Engineer: Which surface of the target does this binder cover? The target is the preprotein translocase subunit SecB from Clostridia, and the binder is a 92-residue minibinder.

Target sequence: MDSKKVLADFQLAGNRVSNFSIETKSLDTRSNTVDLNYDIDYNILEIIEDEERYVGLLEFIIIVKAKIKNSILFKINLKMEGIFIGNPKKLTLEHFEDMLELNGIATLSHLSRSYIISVSSLSGLNPPVKLPMINVHKLRELKDKKNEK

Starting binder: HNYNFVGAAEIIKILQKVAPEIQAIIRKNQAKLAKLDKDAVEIVTLIVKEGPIELTIEIIVEKKDGEITTTINIYTKQTEFDQIWEDLKTGN

Predicted complex (target, then binder):
């Protein structure tokens, strides 16, 4: 079997956490409901095209805030970057851009979720912070409306 | 070189290894500031190198108006990511 026949036309080549912070306040949380808010965005930073490949640099940005009544209990800021490769023999540039916004963001969101779970415990948060599943189609739809202004 | 899927997972492994030291620093400084009757800040910086990954971990414990806030900032220097990007940009 030709191994090229089973390779995906869109692949993650590398990723990093370019920025991360977590801030916590010592507050009494007993008998109170914690209200979580998420601010999520992304940017396609650069796309490079040649005969052999599309290459895209994508960033995923999330801010998590937890509140008890009117006090901020904690705030998390994360920026995750990814480099993605597309096959121009199988994808148009337009299709590659579409995959960045969907497959790419889904990939970075899953990596970000794992990262936040692991590092939120460093500041003594219990339970660890879990990022909910993100509807990437909805996220792109909202992003597109924002850019149409 | 091709460093597919290397990055966040390796950073997590490093942080898990140094987590007890980070937590000890946080607890020590929270206790120190809790005893003060004034505003104060303590900043501790750890530099952790594991192969090509360098983490700068900044731990800030601040007491202001009687409230203690703890901040962890993690800055990553990861030369493989930059090299992957440059190689792909130049067709290497």
């Amino acid at each position: 079997m030709d191994s090229k026949k089973v390779l995906a036309d869109f692949q993650l080549a590398g990723n990093r956490v370019s920025n991360f912070s977590i801030e916590t306040k010592s507050l009494d949380t007993r008998s109170n409901t914690v209200d979580l808010n998420y601010d999520i965005d992304y940017n396609i930073l650069e796309i490079i095209e040649d005969e052999e490949r599309y290459v895209g640099l994508l960033e995923f940005i999330i801010i998590v805030k937890a509140k008890i009544k009117n006090s901020i209990l904690f705030k998390i800021n994360l920026k995750m970057e990814g480099i993605f490769i597309g096959n121009p023999k199988k994808l148009t540039l337009e299709h590659f851009e579409d995959m960045l916004e969907l497959n790419g963001i889904a990939t970075l969101s899953h990596l970000s979720r794992s990262y936040i779970i692991s590092v939120s415990s460093l500041s003594g948060l219990n339970p660890p912070v879990k990022l909910p599943m993100i509807n990437v189609h909805k996220l792109r739809e909202l992003k597109d409306k924002k850019n149409e202004k | 070189h091709n460093y597919n899927f290397v990055g966040a997972a390796e950073i997590i492994k490093i942080l898990q290894k140094v987590a007890p030291e980070i937590q000890a620093i946080i607890r020590k400084n929270q206790a120190k500031l809790a005893k003060l009757d004034k505003d104060a800040v303590e900043i501790v910086t750890l530099i952790v190198k594991e192969g090509p990954i360098e983490l700068t971990i900044e731990i800030i414990v601040e007491k202001k108006d009687g409230e203690i806030t703890t901040t962890i900032n993690i800055y990553t220097k990861q030369t493989e990511f930059d090299q992957i990007w440059e190689d792909l940009k130049t067709g290497n």

Analyst: It covers an exposed strand edge, the adjoining sheet face and a neighboring helix. The binder's third strand pairs with that edge, its second helix lies on the sheet, and its first helix meets the target helix. Nothing here comes from an assay: structures and binding effects are all model predictions.

Engineer: With the starting design as the baseline, what do I12N and F81I together do to affinity?

Analyst: They reduce predicted affinity. In the binder's first helix, I12 rests against target S114, Y115 and S118; asparagine hydrogen-bonds to the serines but leaves Y115. In the second helix, F81 spans target G14, N15, R16, L57, E81 and I83, whereas isoleucine reaches only R16. Lost packing probably matters, though either change could be responsible.

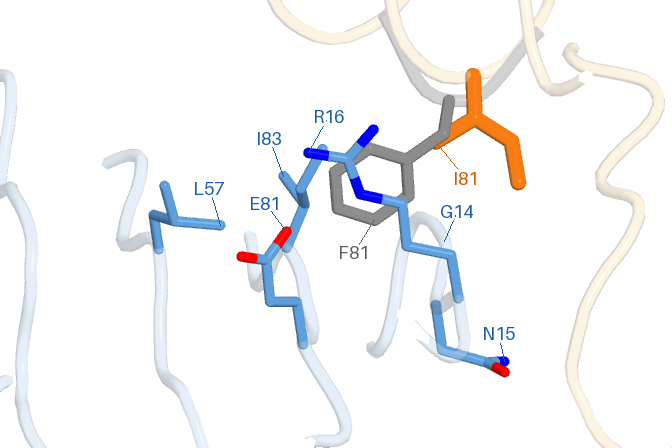
F81I beside target G14, N15, R16, L57, E81 and I83, with the old side chain gray, the new one orange and target residues blue. These views use one predicted model apiece and draw its polar contacts as dashes; a bond that most other predictions lack is treated as absent in the text.

Engineer: Is complex formation favored or disfavored by I68L?

Analyst: Neither, in the model, so the baseline stays. This third-strand position bonds to target S26 backbone to backbone, which either side chain allows.

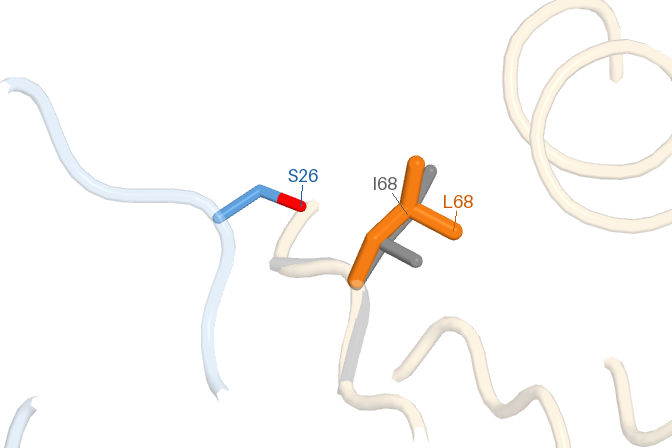
I68L beside target S26.

Engineer: Does I74W with F81Y reduce binding?

Analyst: Yes, predicted binding falls sharply. Binder I74 normally pairs with and leans against target F20, while F81 covers the sheet. Larger side chains might crowd these sites, but the mutant cannot be placed reliably, so there are no new contacts to explain the loss.

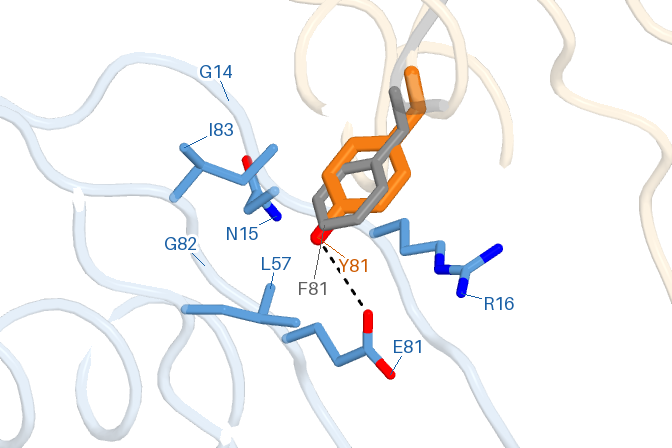
F81Y with target G14, N15, R16, L57, E81 and I83.

Engineer: Is the Y75K mutant a stronger binder than the baseline?

Analyst: Yes, it is predicted to be far stronger, and it becomes the baseline. The tyrosine, on the third strand, has no stable target contact, and lysine only grazes target S18 and N19, so local contacts explain little. Elsewhere, the binder's N-terminal loop engages: Y3 meets target A13, and F5 forms backbone hydrogen bonds with target A13 and N15. The benefit may be indirect.

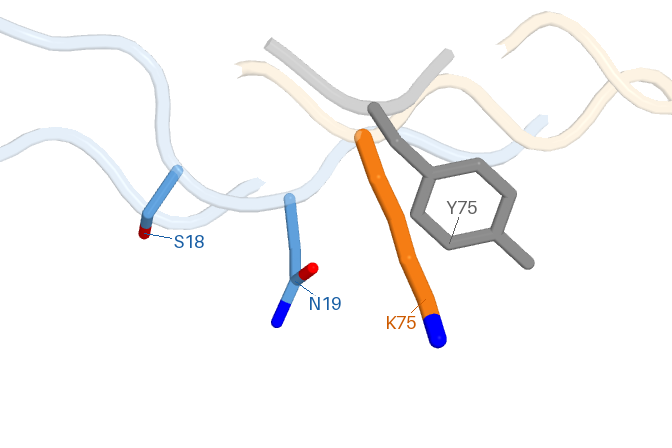
Y75K near target S18 and N19.

Engineer: Briefly: W85K and binding?

Analyst: It impairs predicted binding. Binder W85, in the second helix, covers target E46, I48, V55, L57 and I83. Lysine keeps L57 and forms a salt bridge with target E81, but sits near the like charge of target R16. The new N-terminal contacts also disappear. This largely hydrophobic patch seems to suit a broad ring better than a charged chain.

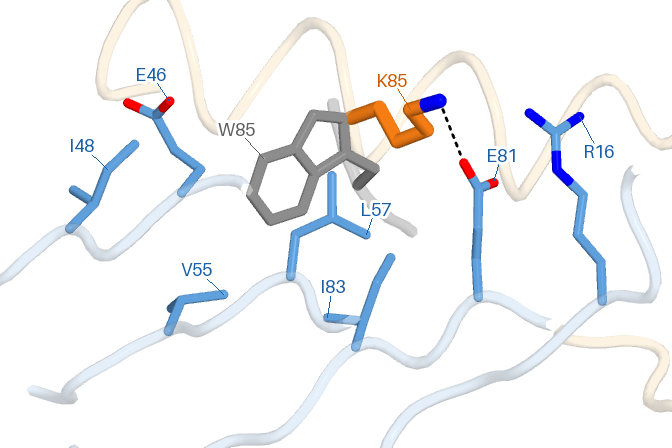
W85K among target R16, E46, I48, V55, L57, E81 and I83.

Engineer: What do I12L and W85I do to affinity?

Analyst: They lower it in the model. Leucine at binder position 12 retains target Y115 and S118, while isoleucine at 85 keeps only target I83, and binder F5 loses its backbone bonds. Hydrophobicity without reach may be insufficient at 85, although I12L could contribute.

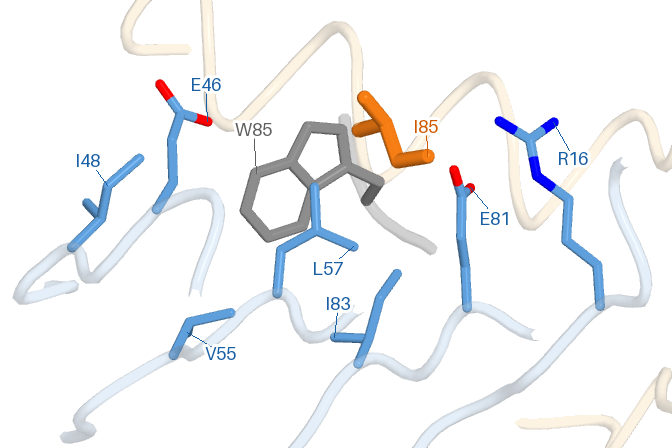
W85I with target E46, I48, V55, L57 and I83.

Engineer: Do I72Y and K75Y favor or disfavor complex formation?

Analyst: They strongly disfavor it in the prediction. Tyrosine at strand position 72 keeps its pairing with target I22, loses S123 and adds F20, V119 and L122. Position 75 loses its light contact, and binder F5 its backbone bonds. Undoing the favorable Y75K could account for the drop, so I72Y cannot be judged alone.

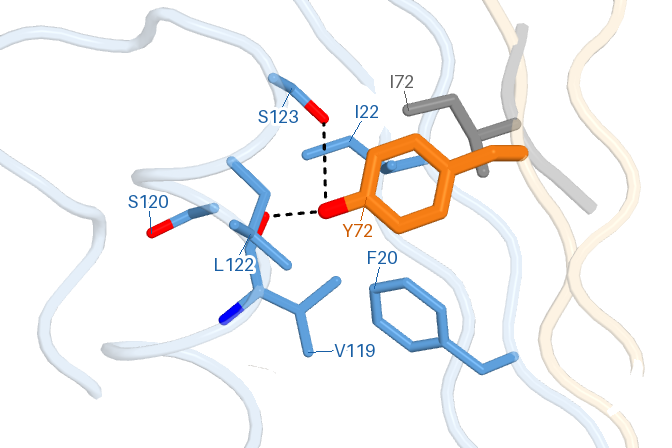
I72Y among target F20, I22, V119, L122 and S123.

Engineer: Does L36K reduce binding?

Analyst: No, predicted binding holds, and the baseline is unchanged. Neither residue at this binder loop position makes lasting contact with the target.

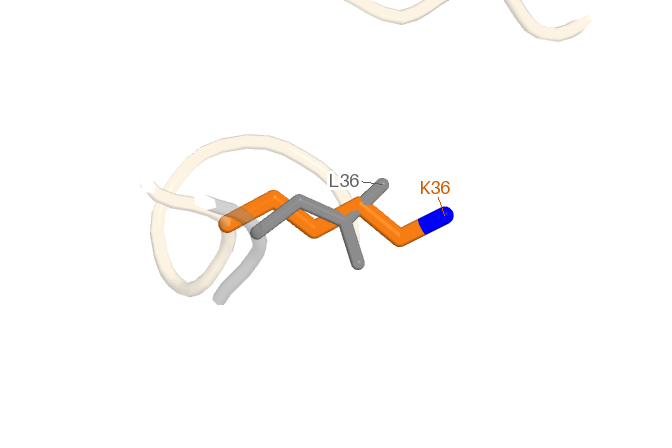
L36K, with no target residue close enough to draw.

Engineer: Is the mutant with I11V and I74K stronger than the baseline?

Analyst: No, it is computed to be much weaker. In the first helix, valine keeps target Y115 but loses V17. Lysine at 74 preserves the strand pairing and lies against target V17, F20 and Y115, while binder F5 again loses its backbone bonds. Placing a charge among those hydrophobic groups is plausibly costly, though the two changes are not separated.

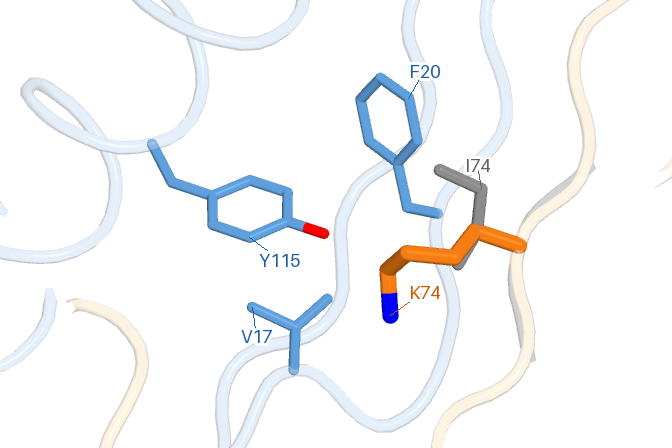
I74K beside target V17, F20 and Y115.

Engineer: Briefly: Q78D plus K89T, and binding?

Analyst: Predicted binding improves, making this the baseline. At the end of the binder's third strand, aspartate gives up glutamine's hydrogen bond to the target N15 backbone but stays against R16. In the second helix, threonine touches target I48 as lysine does. A negative charge near target R16 may help, although no salt bridge from D78 appears.

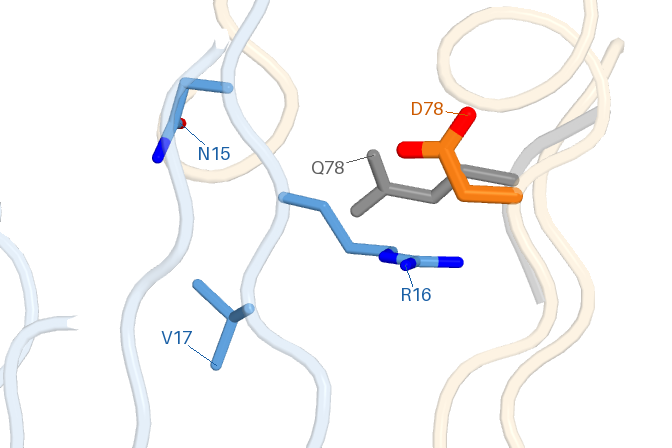
Q78D beside target N15, R16 and V17.

Engineer: What happens to affinity with I11Q and T89K?

Analyst: It is predicted to rise, and both changes enter the baseline. Binder I11 rests against target V17 and Y115; glutamine stays against Y115 and hydrogen-bonds to it and to the V17 backbone. Binder T76 also gains backbone pairing with target S18. Position 89 returns to lysine, still on target I48. The new hydrogen bonds offer a plausible explanation, but I11Q is never tested alone.

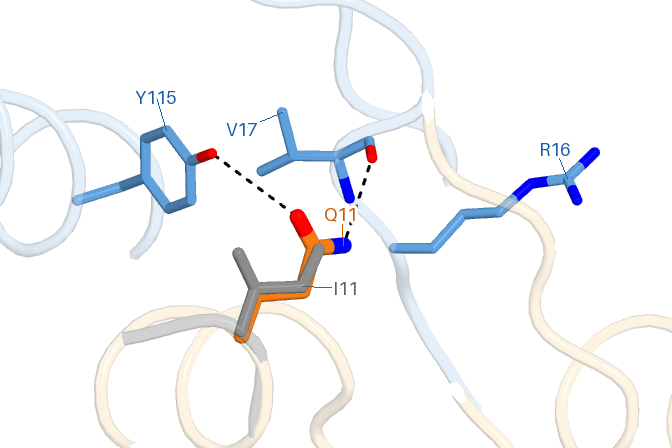
I11Q beside target R16, V17 and Y115.

Engineer: Is complex formation favored or disfavored by Y3F?

Analyst: Neither, by prediction, so Y3 stays. In the binder's N-terminal loop, phenylalanine keeps target A13 and adds target I85, while binder N4 and F5 lose their backbone bonds. That cautions against explaining the earlier outcomes by those bonds alone.

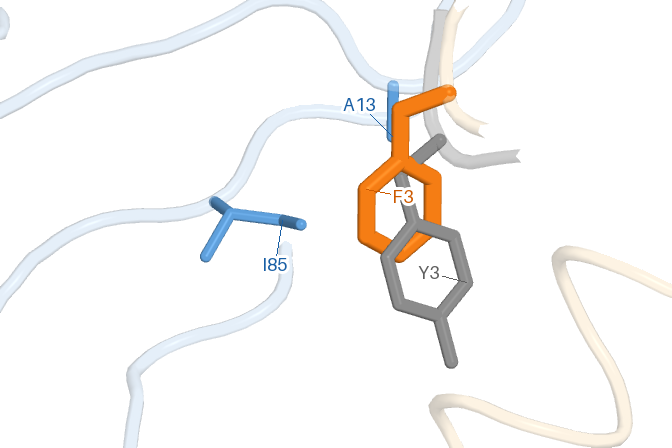
Y3F beside target A13 and I85.

Engineer: Does G91S weaken binding?

Analyst: No, binding is expected to hold, and the change is not kept. Near the binder's C-terminus, glycine brushes target R53 and serine brushes target D50, both marginal contacts.

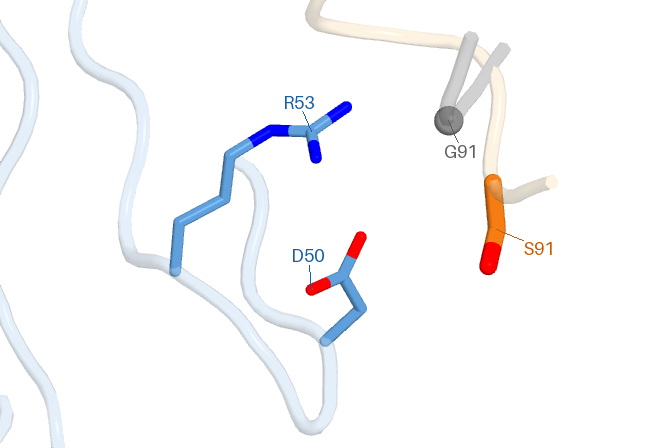
G91S near target D50 and R53.

Engineer: Does the mutant with I68V and K75L bind more strongly than the baseline?

Analyst: No, it is predicted to be about equivalent, so the baseline stands. Valine loses the backbone bond to target S26 and only skims that end of the strand. Leucine grazes target S18 and N19 just as lysine does. This suggests that Y75K helps more by removing tyrosine than by adding charge.

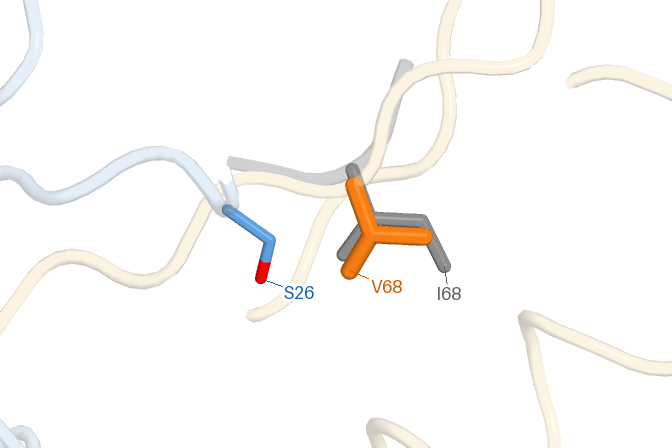
I68V beside target S26.

Engineer: Briefly: N73K with I74R, and binding?

Analyst: They impair it in the model. Binder position 73 goes from a glancing contact to resting on target S21. Arginine at 74 keeps target F20 and hydrogen-bonds to Y115, but binder L15 and I22 lose their packing against the target helix. A long, charged residue at 74 may disturb that junction, though N73K could share the cost.

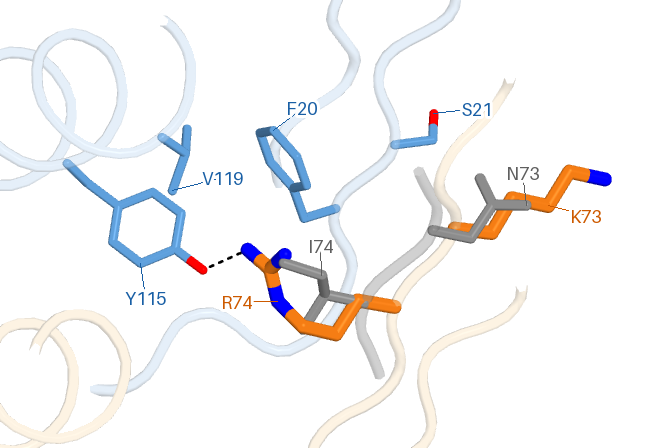
I74R and N73K with target F20, S21, Y115 and V119.

Engineer: Which design comes out best overall?

Analyst: The one carrying I11Q, Y75K and Q78D, which is predicted to bind far better than the start and has a confidently modeled interface.

Its sequence: HNYNFVGAAEQIKILQKVAPEIQAIIRKNQAKLAKLDKDAVEIVTLIVKEGPIELTIEIIVEKKDGEITTTINIKTKDTEFDQIWEDLKTGN

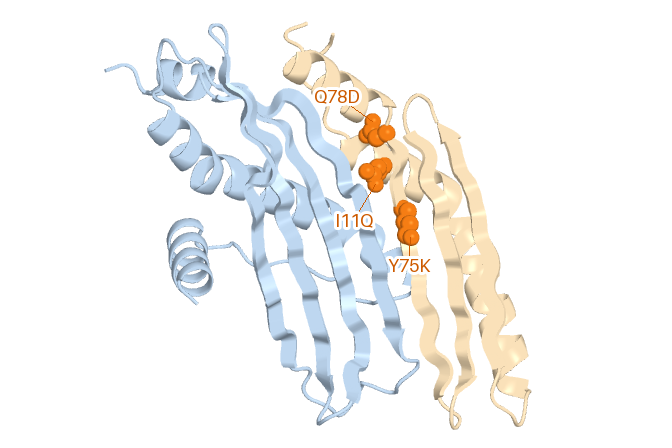
The final complex, with the target pale blue, the binder pale orange and side chains that differ from the start as orange spheres.

Engineer: What does this target want from a binder?

Analyst: The predictions favor a strand paired along target S18 to S26, through binder positions 68, 70, 72, 74 and 76, with isoleucines at 72 and 74 against target I22 and F20. On the sheet, they favor broad aromatics, binder F81 and W85, flanked by hydrophobic I84 and L88. Acidic binder D78 and D82 sit by target R16, and binder E67 bridges to target K25. Against the target helix, the preferred design has hydrophobic residues at 12, 15 and 22, plus a glutamine at 11 that links target V17 and Y115.

The clearest things to avoid are tyrosine at binder position 75 and lysine at 85. With less certainty, because the evidence comes from paired changes, the predictions also disfavor bulky or charged residues at 74, asparagine at 12, isoleucine at 81 or 85, and tyrosine at 81.